# Changing a minibinder against a DinB superfamily protein

A surface made largely of alanine, valine and leucine, interrupted by aromatic rings and bordered by loops, offers few charges to pair with. A binder must cover this nonpolar ground closely while satisfying the polar groups scattered across it. Such is the site on the target, a DinB superfamily protein from Desulfovibrionaceae.

Target sequence: MQASFISAQELVRAVLGVVGECFDGAQDRGAFLVPGQGGLLALLDGLSASQASTPVAGESIATHALHLAFSLDAFTDWIEGTRDKEYDWESSWTVSTVNEREWLAVRRRMADQAGRLREVIERRAPVDPEAAWSAAGVLAHTAYHLGAVQVKADVLSNGH

Starting binder: GDDDDDDDEEEEEEEEILQAVYEALLEVVKIFEKEDEKLAKYYAEKNGDDEEEAKAYLAFGNEQAFKQMMKVIRILFSILFKIS

The predicted pose of the binder on its target:
């Protein structure tokens, strides 16, 4: 008996909770965010298209958001079982500026993607090891870009 | 009978799920460490900066991004091993 691990269902529930925190932020308690701290969606909603298009320490926040939106589609497909599509990851980095209409569209797209991602993780990760792998992968990838967006938004607020 | 066979199959499937998450977390750390270096080189070339200046500039954002990812990864490892 190697009982050092939780059940798969408990693990997937934890993954879903942390994915939700990445997008929606922490309420009273956070797994990794400060209580009351906003997640990615609120952070992006707080930025104008001009702010999102301003390069900070490399790519703009708009570039990160578009790359992340691309990745959410790819991970959602992989988790759901569609794994024979080609994804041009390099091209996902190529947009640096957005107008207000495009910026609203990106934020709405990402909110929809966050919902769909959680639905496919809940359905597929407990029963398919490749879906579970991808669920962990997309969580880490999203947390990485959340961290990048957080620090770049802080720089914009401080006038750098 | 069938119930016993189903229980064994379910346990093996569950272990595969836990193993897949564990392996994903280990592999993701490797992938993102490598991507930070590749990104620094790309920015130095694109902007005409030397690589050390590009690395220093990008390290500010990349370090915070990596730290945020590692907080999440450590939480998942803690949960996997039932560590509070």
């Amino acid at each position: 008996m190697q009982a050092s691990f939780i059940s798969a269902q408990e693990l997937v529930r934890a993954v879903l909770g942390v994915v939700g925190e990445c997008f929606d932020g922490a309420q009273d308690r956070g797994a990794f965010l400060v209580p009351g701290q906003g997640g990615l969606l609120a952070l992006l909603d707080g930025l104008s298209a001009s702010q999102a298009s301003t390069p900070v320490a490399g790519e703009s926040i708009a570039t990160h958001a578009l790359h992340l939106a691309f990745s959410l589609d790819a991970f959602t497909d992989w988790i759901e079982g569609t794994r024979d599509k080609e994804y041009d990851w390099e091209s996902s980095w190529t947009v640096s500026t957005v107008n207000e209409r495009e910026w609203l569209a990106v934020r709405r797209r990402m909110a929809d993607q966050a919902g769909r991602l959680r639905e496919v993780i809940e359905r597929r990760a407990p029963v398919d090891p490749e879906a579970a792998w991808s669920a962990a992968g997309v969580l880490a990838h999203t947390a990485y870009h959340l961290g990048a967006v957080q620090v770049k938004a802080d720089v914009l607020s401080n006038g750098h | 009978g069938d119930d016993d066979d189903d229980d064994d199959e379910e346990e093996e499937e569950e272990e595969e799920i836990l193993q897949a998450v564990y392996e994903a977390l280990l592999e993701v750390v490797k992938i993102f460490e490598k991507e930070d270096e590749k990104l620094a080189k790309y920015y130095a070339e694109k902007n005409g900066d030397d690589e050390e200046e590009a690395k220093a500039y990008l390290a500010f954002g990349n370090e915070q991004a990596f730290k945020q990812m590692m907080k999440v990864i450590r939480i998942l490892f803690s949960i996997l091993f039932k560590i509070s």

The 84-residue binder meets the site with two helices. Each step makes one or two changes to the parent, the best design so far. Nothing here is measured: the structures are modelled, and every outcome reflects how a structure prediction model rates the interface.

## 1. E14V and F60W

Binder Glu14, in the first helix, touches target Ser7 and Ala8 and hydrogen-bonds to the Ala8 backbone. Phe60, in the second helix, rests on target Val151 and Val155. Predicted binding is much weaker with the two changes, and the model finds no reliable placement for the binder. Valine cannot make a side-chain hydrogen bond and tryptophan may be too large, but either could be responsible.

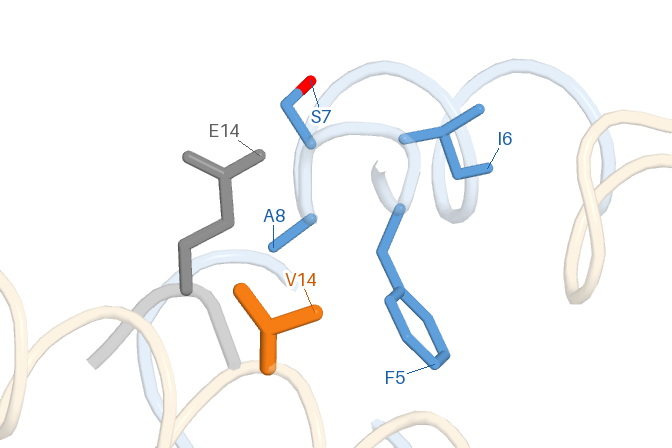
E14V beside target Phe5, Ile6, Ser7 and Ala8, with the old side chain gray, the new one orange and target residues blue. The close-ups each come from a single predicted structure, whose polar contacts are dashed; the discussion ignores those that don't recur across predictions.

## 2. G61A and L80I

In the second helix, Gly61 grazes target Val151, while Leu80 touches target Leu11 and shares a backbone hydrogen bond with Ile6. The variant scores below the parent. Ala61 only brushes target Ala57 and Val151, and Ile80 keeps Leu11 but loses the backbone bond. Binder Asp36 also loses its hydrogen bond to target Tyr144. The added methyl at 61 may shift the helices, although the two changes are not separated.

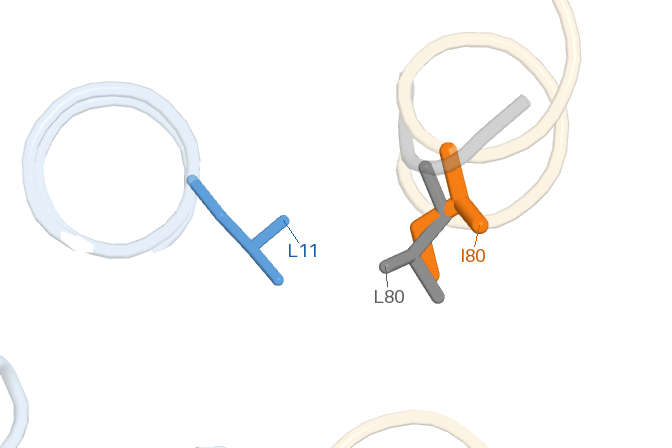
L80I next to target Leu11.

## 3. I17S and V72D

Binder Ile17 nestles among target Ala8, Ala132 and the loop from Pro126 to Pro129. Val72 fills a patch formed by target Val18, Phe32, Leu139 and Ala143. These changes are predicted to impair binding severely, and no dependable complex emerges. Serine probably leaves a cavity, while aspartate would bury a charge without a partner.

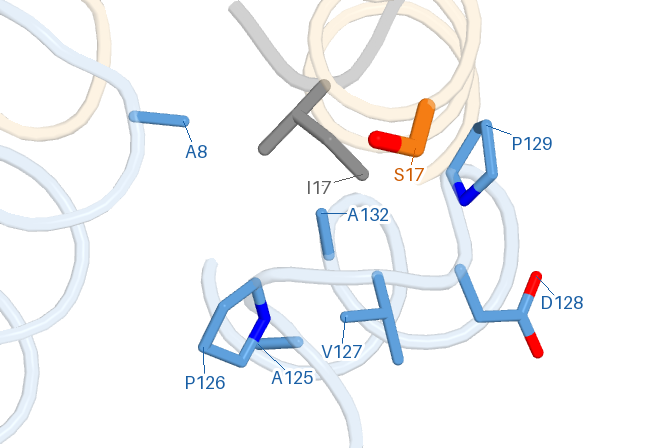
I17S, overlaid on the parent's pose, among target Ala8, Ala125 to Pro129 and Ala132.

## 4. I17Q and L58E

Ile17, from its place between target Ala8 and the Pro126 loop, becomes glutamine. Binder Leu58, which only skims target Ala57 and Gly58, becomes glutamate. The result is far inferior by the score, again without a trustworthy pose. Two polar replacements now suggest that position 17 needs a hydrophobic side chain, though neither is tested alone.

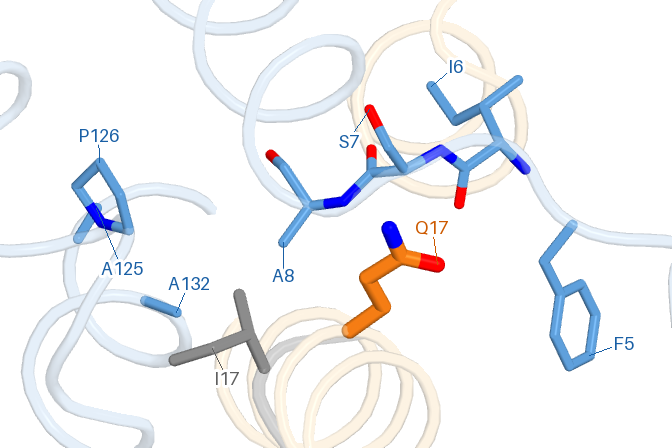
I17Q, overlaid on the parent's pose, near target Phe5 to Ala8, Ala125, Pro126 and Ala132.

## 5. D3R and I79L

Asp3, in the binder's acidic N-terminal stretch, has no lasting contact with the target. Ile79, late in the second helix, touches target Ile6 and Ala14. Predicted binding is stronger, and this variant becomes the parent. Arg3 also makes no lasting contact, and Leu79 retains only Ile6, so the contacts do not explain the gain.

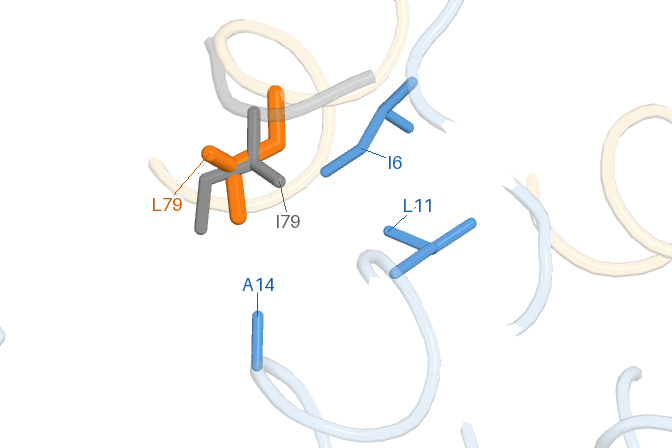
I79L with target Ile6, Leu11 and Ala14.

## 6. E14D and L39H

Binder Glu14 still hydrogen-bonds to the backbone of target Ala8, and Leu39, further along the first helix, lies against target Glu59 and Trp93. The pair is predicted to strengthen binding, and both changes are carried forward. Asp14 preserves the backbone bond with a shorter side chain, and His39 adds a hydrogen bond to Glu59, although binder Leu79 and Lys82 slip off target Ile6. Giving the carboxylate a polar partner plausibly helps, but the credit belongs to the pair.

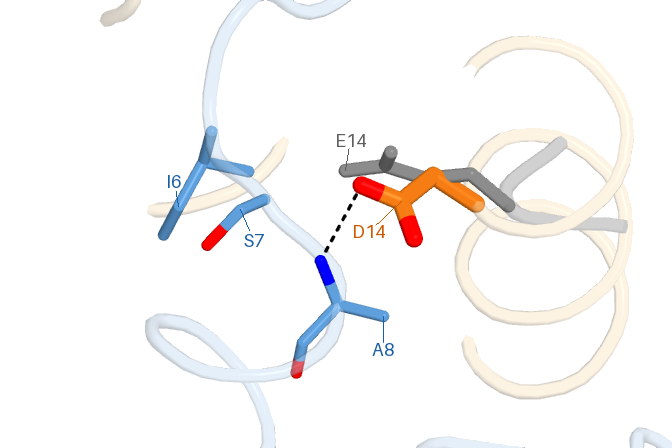
E14D beside target Ile6, Ser7 and Ala8.

## 7. E23N and L79I

Both binder residues are marginal in this parent: Glu23 brushes target Trp133, and Leu79 brushes target Ile6, Leu11 and Ala14. Predicted binding is essentially unchanged, so the parent stays. Asn23 and Ile79 make the same faint contacts, which suggests that the choice of isomer at 79 matters little here.

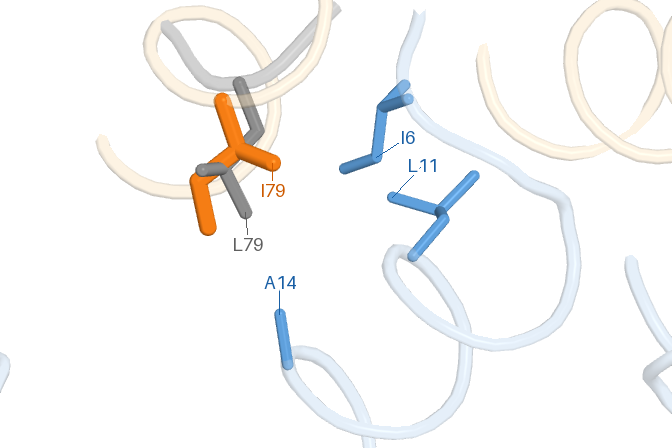
L79I with target Ile6, Leu11 and Ala14.

## 8. A24I and F66V

Ala24, in the first helix, sits against target Trp133, while Phe66, in the second, lightly touches target Tyr144. This variant scores far below the parent. Ile24 still meets Trp133 and Val66 settles onto Tyr144, but binder Val28 loses target Ala140 and binder Leu76 loses target Val15. A larger residue at 24 may wedge the helices apart, though F66V could also contribute.

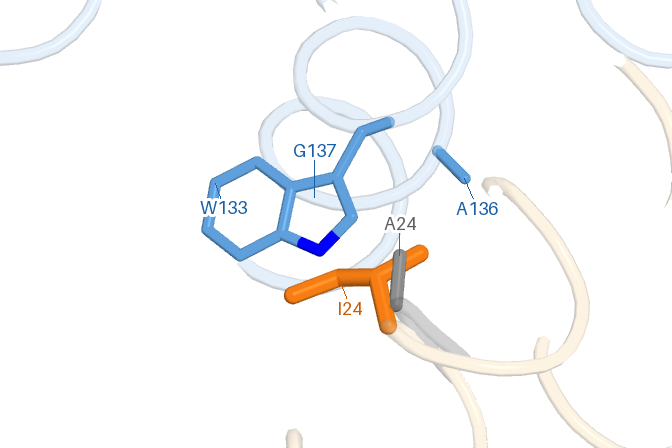
A24I facing target Trp133, Ala136 and Gly137.

## 9. F32E

The binder's Phe32 lies against two target rings, His141 and Tyr144. Glutamate here is predicted to improve binding, and it joins the parent. Glu32 hydrogen-bonds to His141 while keeping its contact with Tyr144. Elsewhere, binder Asn62 gains a hydrogen bond to Tyr144, and binder Tyr42 reaches target Trp93. Both rings carry polar groups, so a side chain that can accept a hydrogen bond probably suits them better than a purely hydrophobic one.

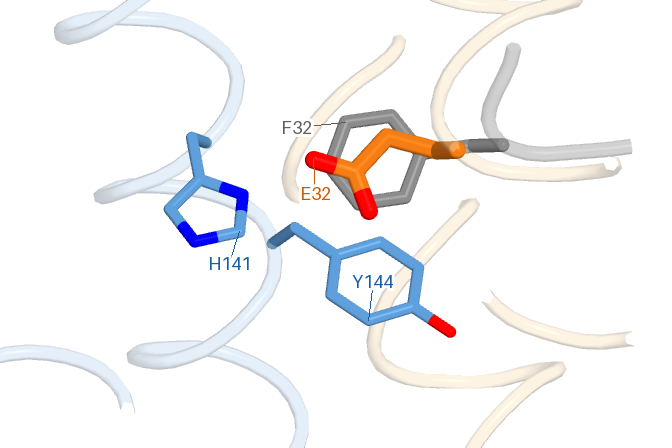
F32E beside target His141 and Tyr144.

## 10. G61V

Binder Gly61 lies just within reach of target Ala148 and Val151. With valine, predicted binding is much weaker. Val61 meets target Ala57 and Lys152, but the bond between binder His39 and target Glu59 disappears, as do the contacts of binder Ile31 and Tyr42 with target Trp133 and Trp93, respectively. Together with step 2, this suggests that a side chain at 61 disturbs the seating of the whole binder.

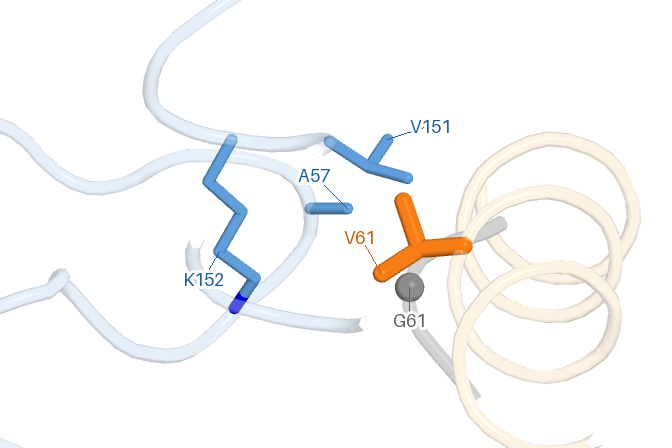
G61V among target Ala57, Val151 and Lys152.

## 11. E27F and V28M

These neighbors in the first helix touch the target at Trp133 and Ala140, respectively. The variant is inferior by the score. Phe27 stays on Trp133, and Met28 spreads across target Gly137, Ala140 and His141. However, binder Ile31 leaves Trp133, and binder Glu32 and Asn62 lose their hydrogen bonds to the target. The extra bulk seems to displace more useful interactions than it creates.

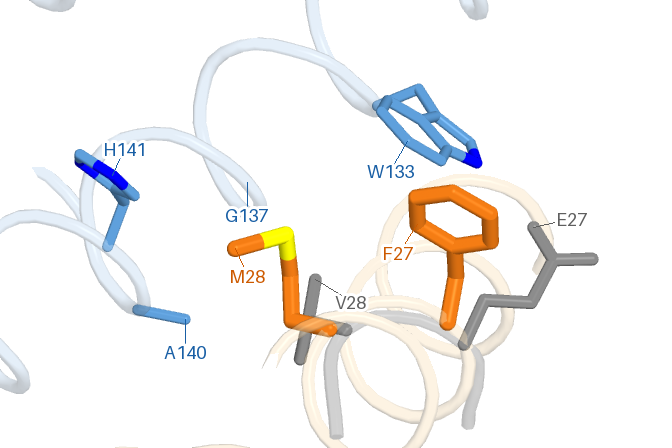
V28M and E27F near target Trp133, Gly137, Ala140 and His141.

## 12. E13H

Glu13, early in the binder's first helix, makes no persistent contact with the target. Histidine scores about level with the parent and is not retained. His13 does touch target Val127 and hydrogen-bonds to the backbone of Pro126 and Val127. At this edge of the site, such bonds may merely replace those made with water.

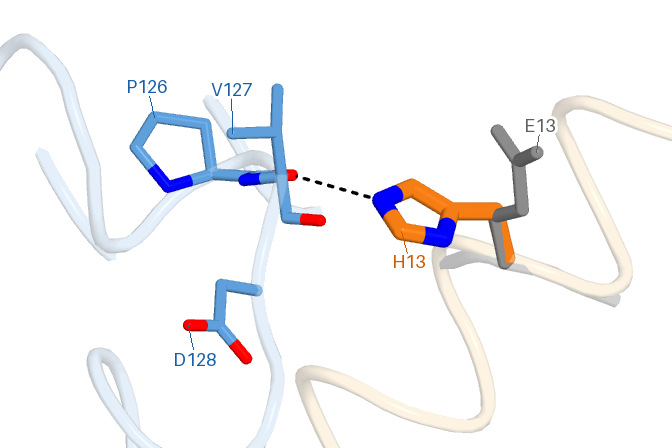
E13H next to target Pro126, Val127 and Asp128.

## 13. E15R and L80I

Binder Glu15 has no regular partner on the target, and Leu80 now only grazes target Leu11. The changes make no appreciable difference to predicted binding, and the parent stands. Ile80 sits more firmly on Leu11, while binder Arg15 and Ile83 reach target Phe5, but these peripheral contacts appear to add little. This tolerance of Ile80 points toward G61A as the problem in step 2, although the parent differs.

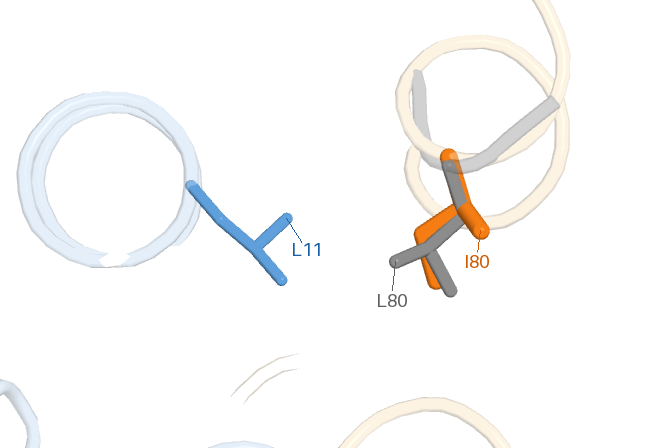
L80I next to target Leu11.

## 14. E27F

Binder Glu27, which lies against target Trp133, is now changed alone. Phenylalanine is predicted to weaken binding. It keeps the Trp133 contact, but as in step 11, binder Ile31 loses that ring and Glu32 loses its bond to target His141. The salt bridge from binder Lys46 to target Glu59 also breaks. E27F is therefore enough to lower the score, perhaps by crowding Ile31, and the effect of V28M remains uncertain.

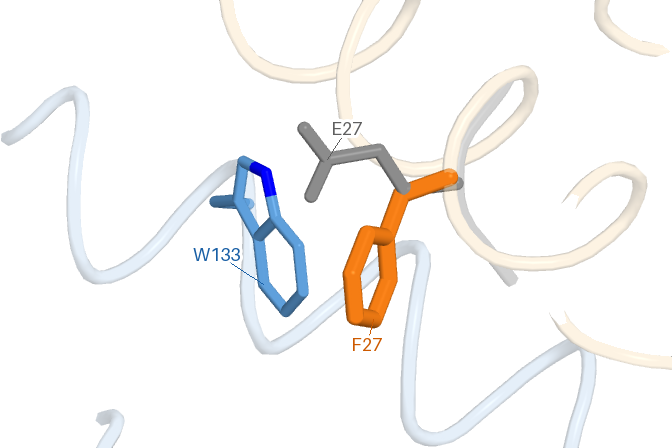
E27F against target Trp133.

## 15. A24E

Binder Ala24 presents only a methyl group to target Trp133. Glutamate is predicted to impair binding greatly, leaving the model unable to place the binder with confidence. Since the variant with isoleucine here also scores far lower, limited space is the likely common cause, and burying a charge may add to the cost.

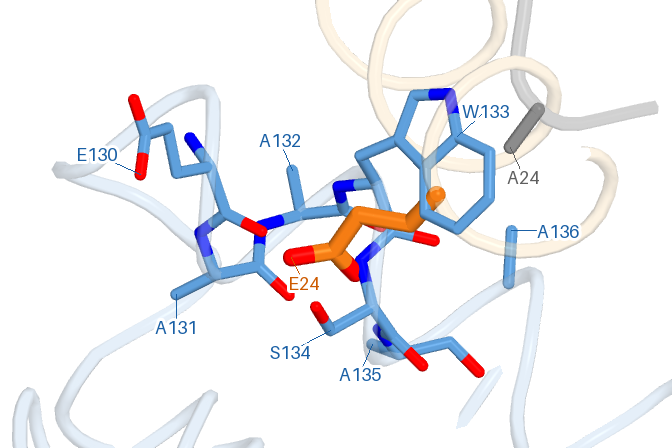
A24E, overlaid on the parent's pose, beside target Glu130 to Ala136.

## 16. E13H and Q64N

Binder Glu13 has no stable target contact, whereas Gln64, in the second helix, touches target Val151. Predicted binding is comparable to that of the parent, which is kept. His13 again bonds to the backbone of target Pro126. Asn64 hydrogen-bonds to target Gln150 and the Gly147 backbone, but binder Gln68 gives up its own bond to Gln150. The exchange of partners may simply cancel out.

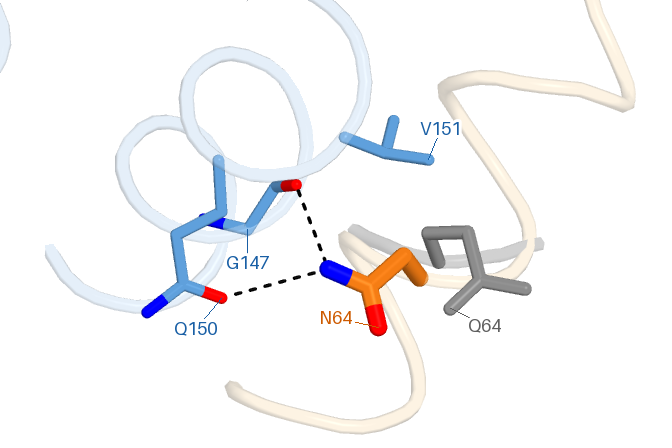
Q64N among target Gly147, Gln150 and Val151.

## 17. E27S

Binder Glu27, resting on target Trp133, is shortened to serine. The score is practically the same, and the change is not adopted. Ser27 scarcely reaches the ring, so this contact appears dispensable. Position 27 seems to tolerate a smaller polar residue more readily than a bulky aromatic one.

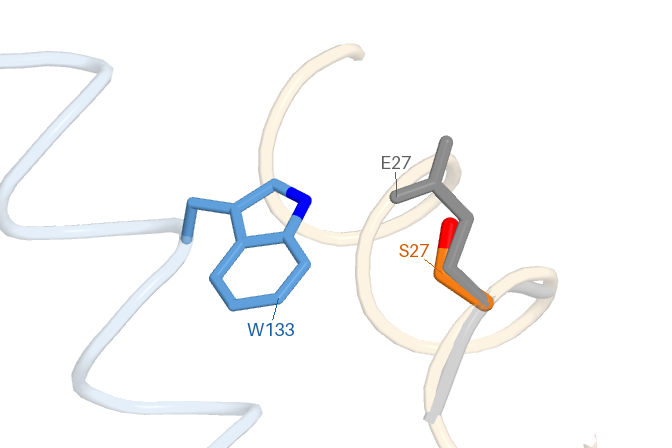
E27S near target Trp133.

## The resulting design

The best design is the one from step 9, carrying D3R, E14D, F32E, L39H and I79L. Its interface is modelled with confidence, and its predicted binding is far stronger than that of the starting binder.

Final binder: GDRDDDDDEEEEEDEEILQAVYEALLEVVKIEEKEDEKHAKYYAEKNGDDEEEAKAYLAFGNEQAFKQMMKVIRILFSLLFKIS

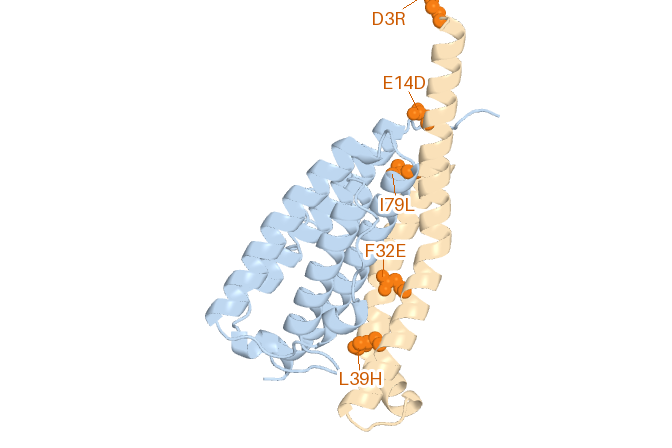
The final complex, with the target pale blue, the binder pale orange and side chains that differ from the start shown as orange spheres.

## What the target asks of a binder

The predictions favor a closely fitted hydrophobic core. Binder Ile17 belongs by the target's Pro126 loop, and Val72 in the patch around target Phe32 and Leu139, although the evidence for both comes from paired changes. Binder Val21, Met69 and Leu76 extend this core in the model but are untested. Where the helices appear to pass closest, the smallest residues are preferred: Ala24 against target Trp133 and Gly61 near target Val151.

Around the core, the predictions favor polar side chains with specific partners. Binder Glu32, bonded to target His141, is the one improvement traced to a single change. The favored design also has an acid at 14 for the backbone of target Ala8, His39 and Lys46 for target Glu59, and Asp36 and Asn62 for target Tyr144.

The changes to avoid, on these predictions, are added bulk at binder positions 24 and 61, phenylalanine at 27 and probably polar residues at 17 and 72. Extra contacts from positions 13, 15 and 80 bring no computed gain, so a new contact is best judged by what happens to the rest of the interface.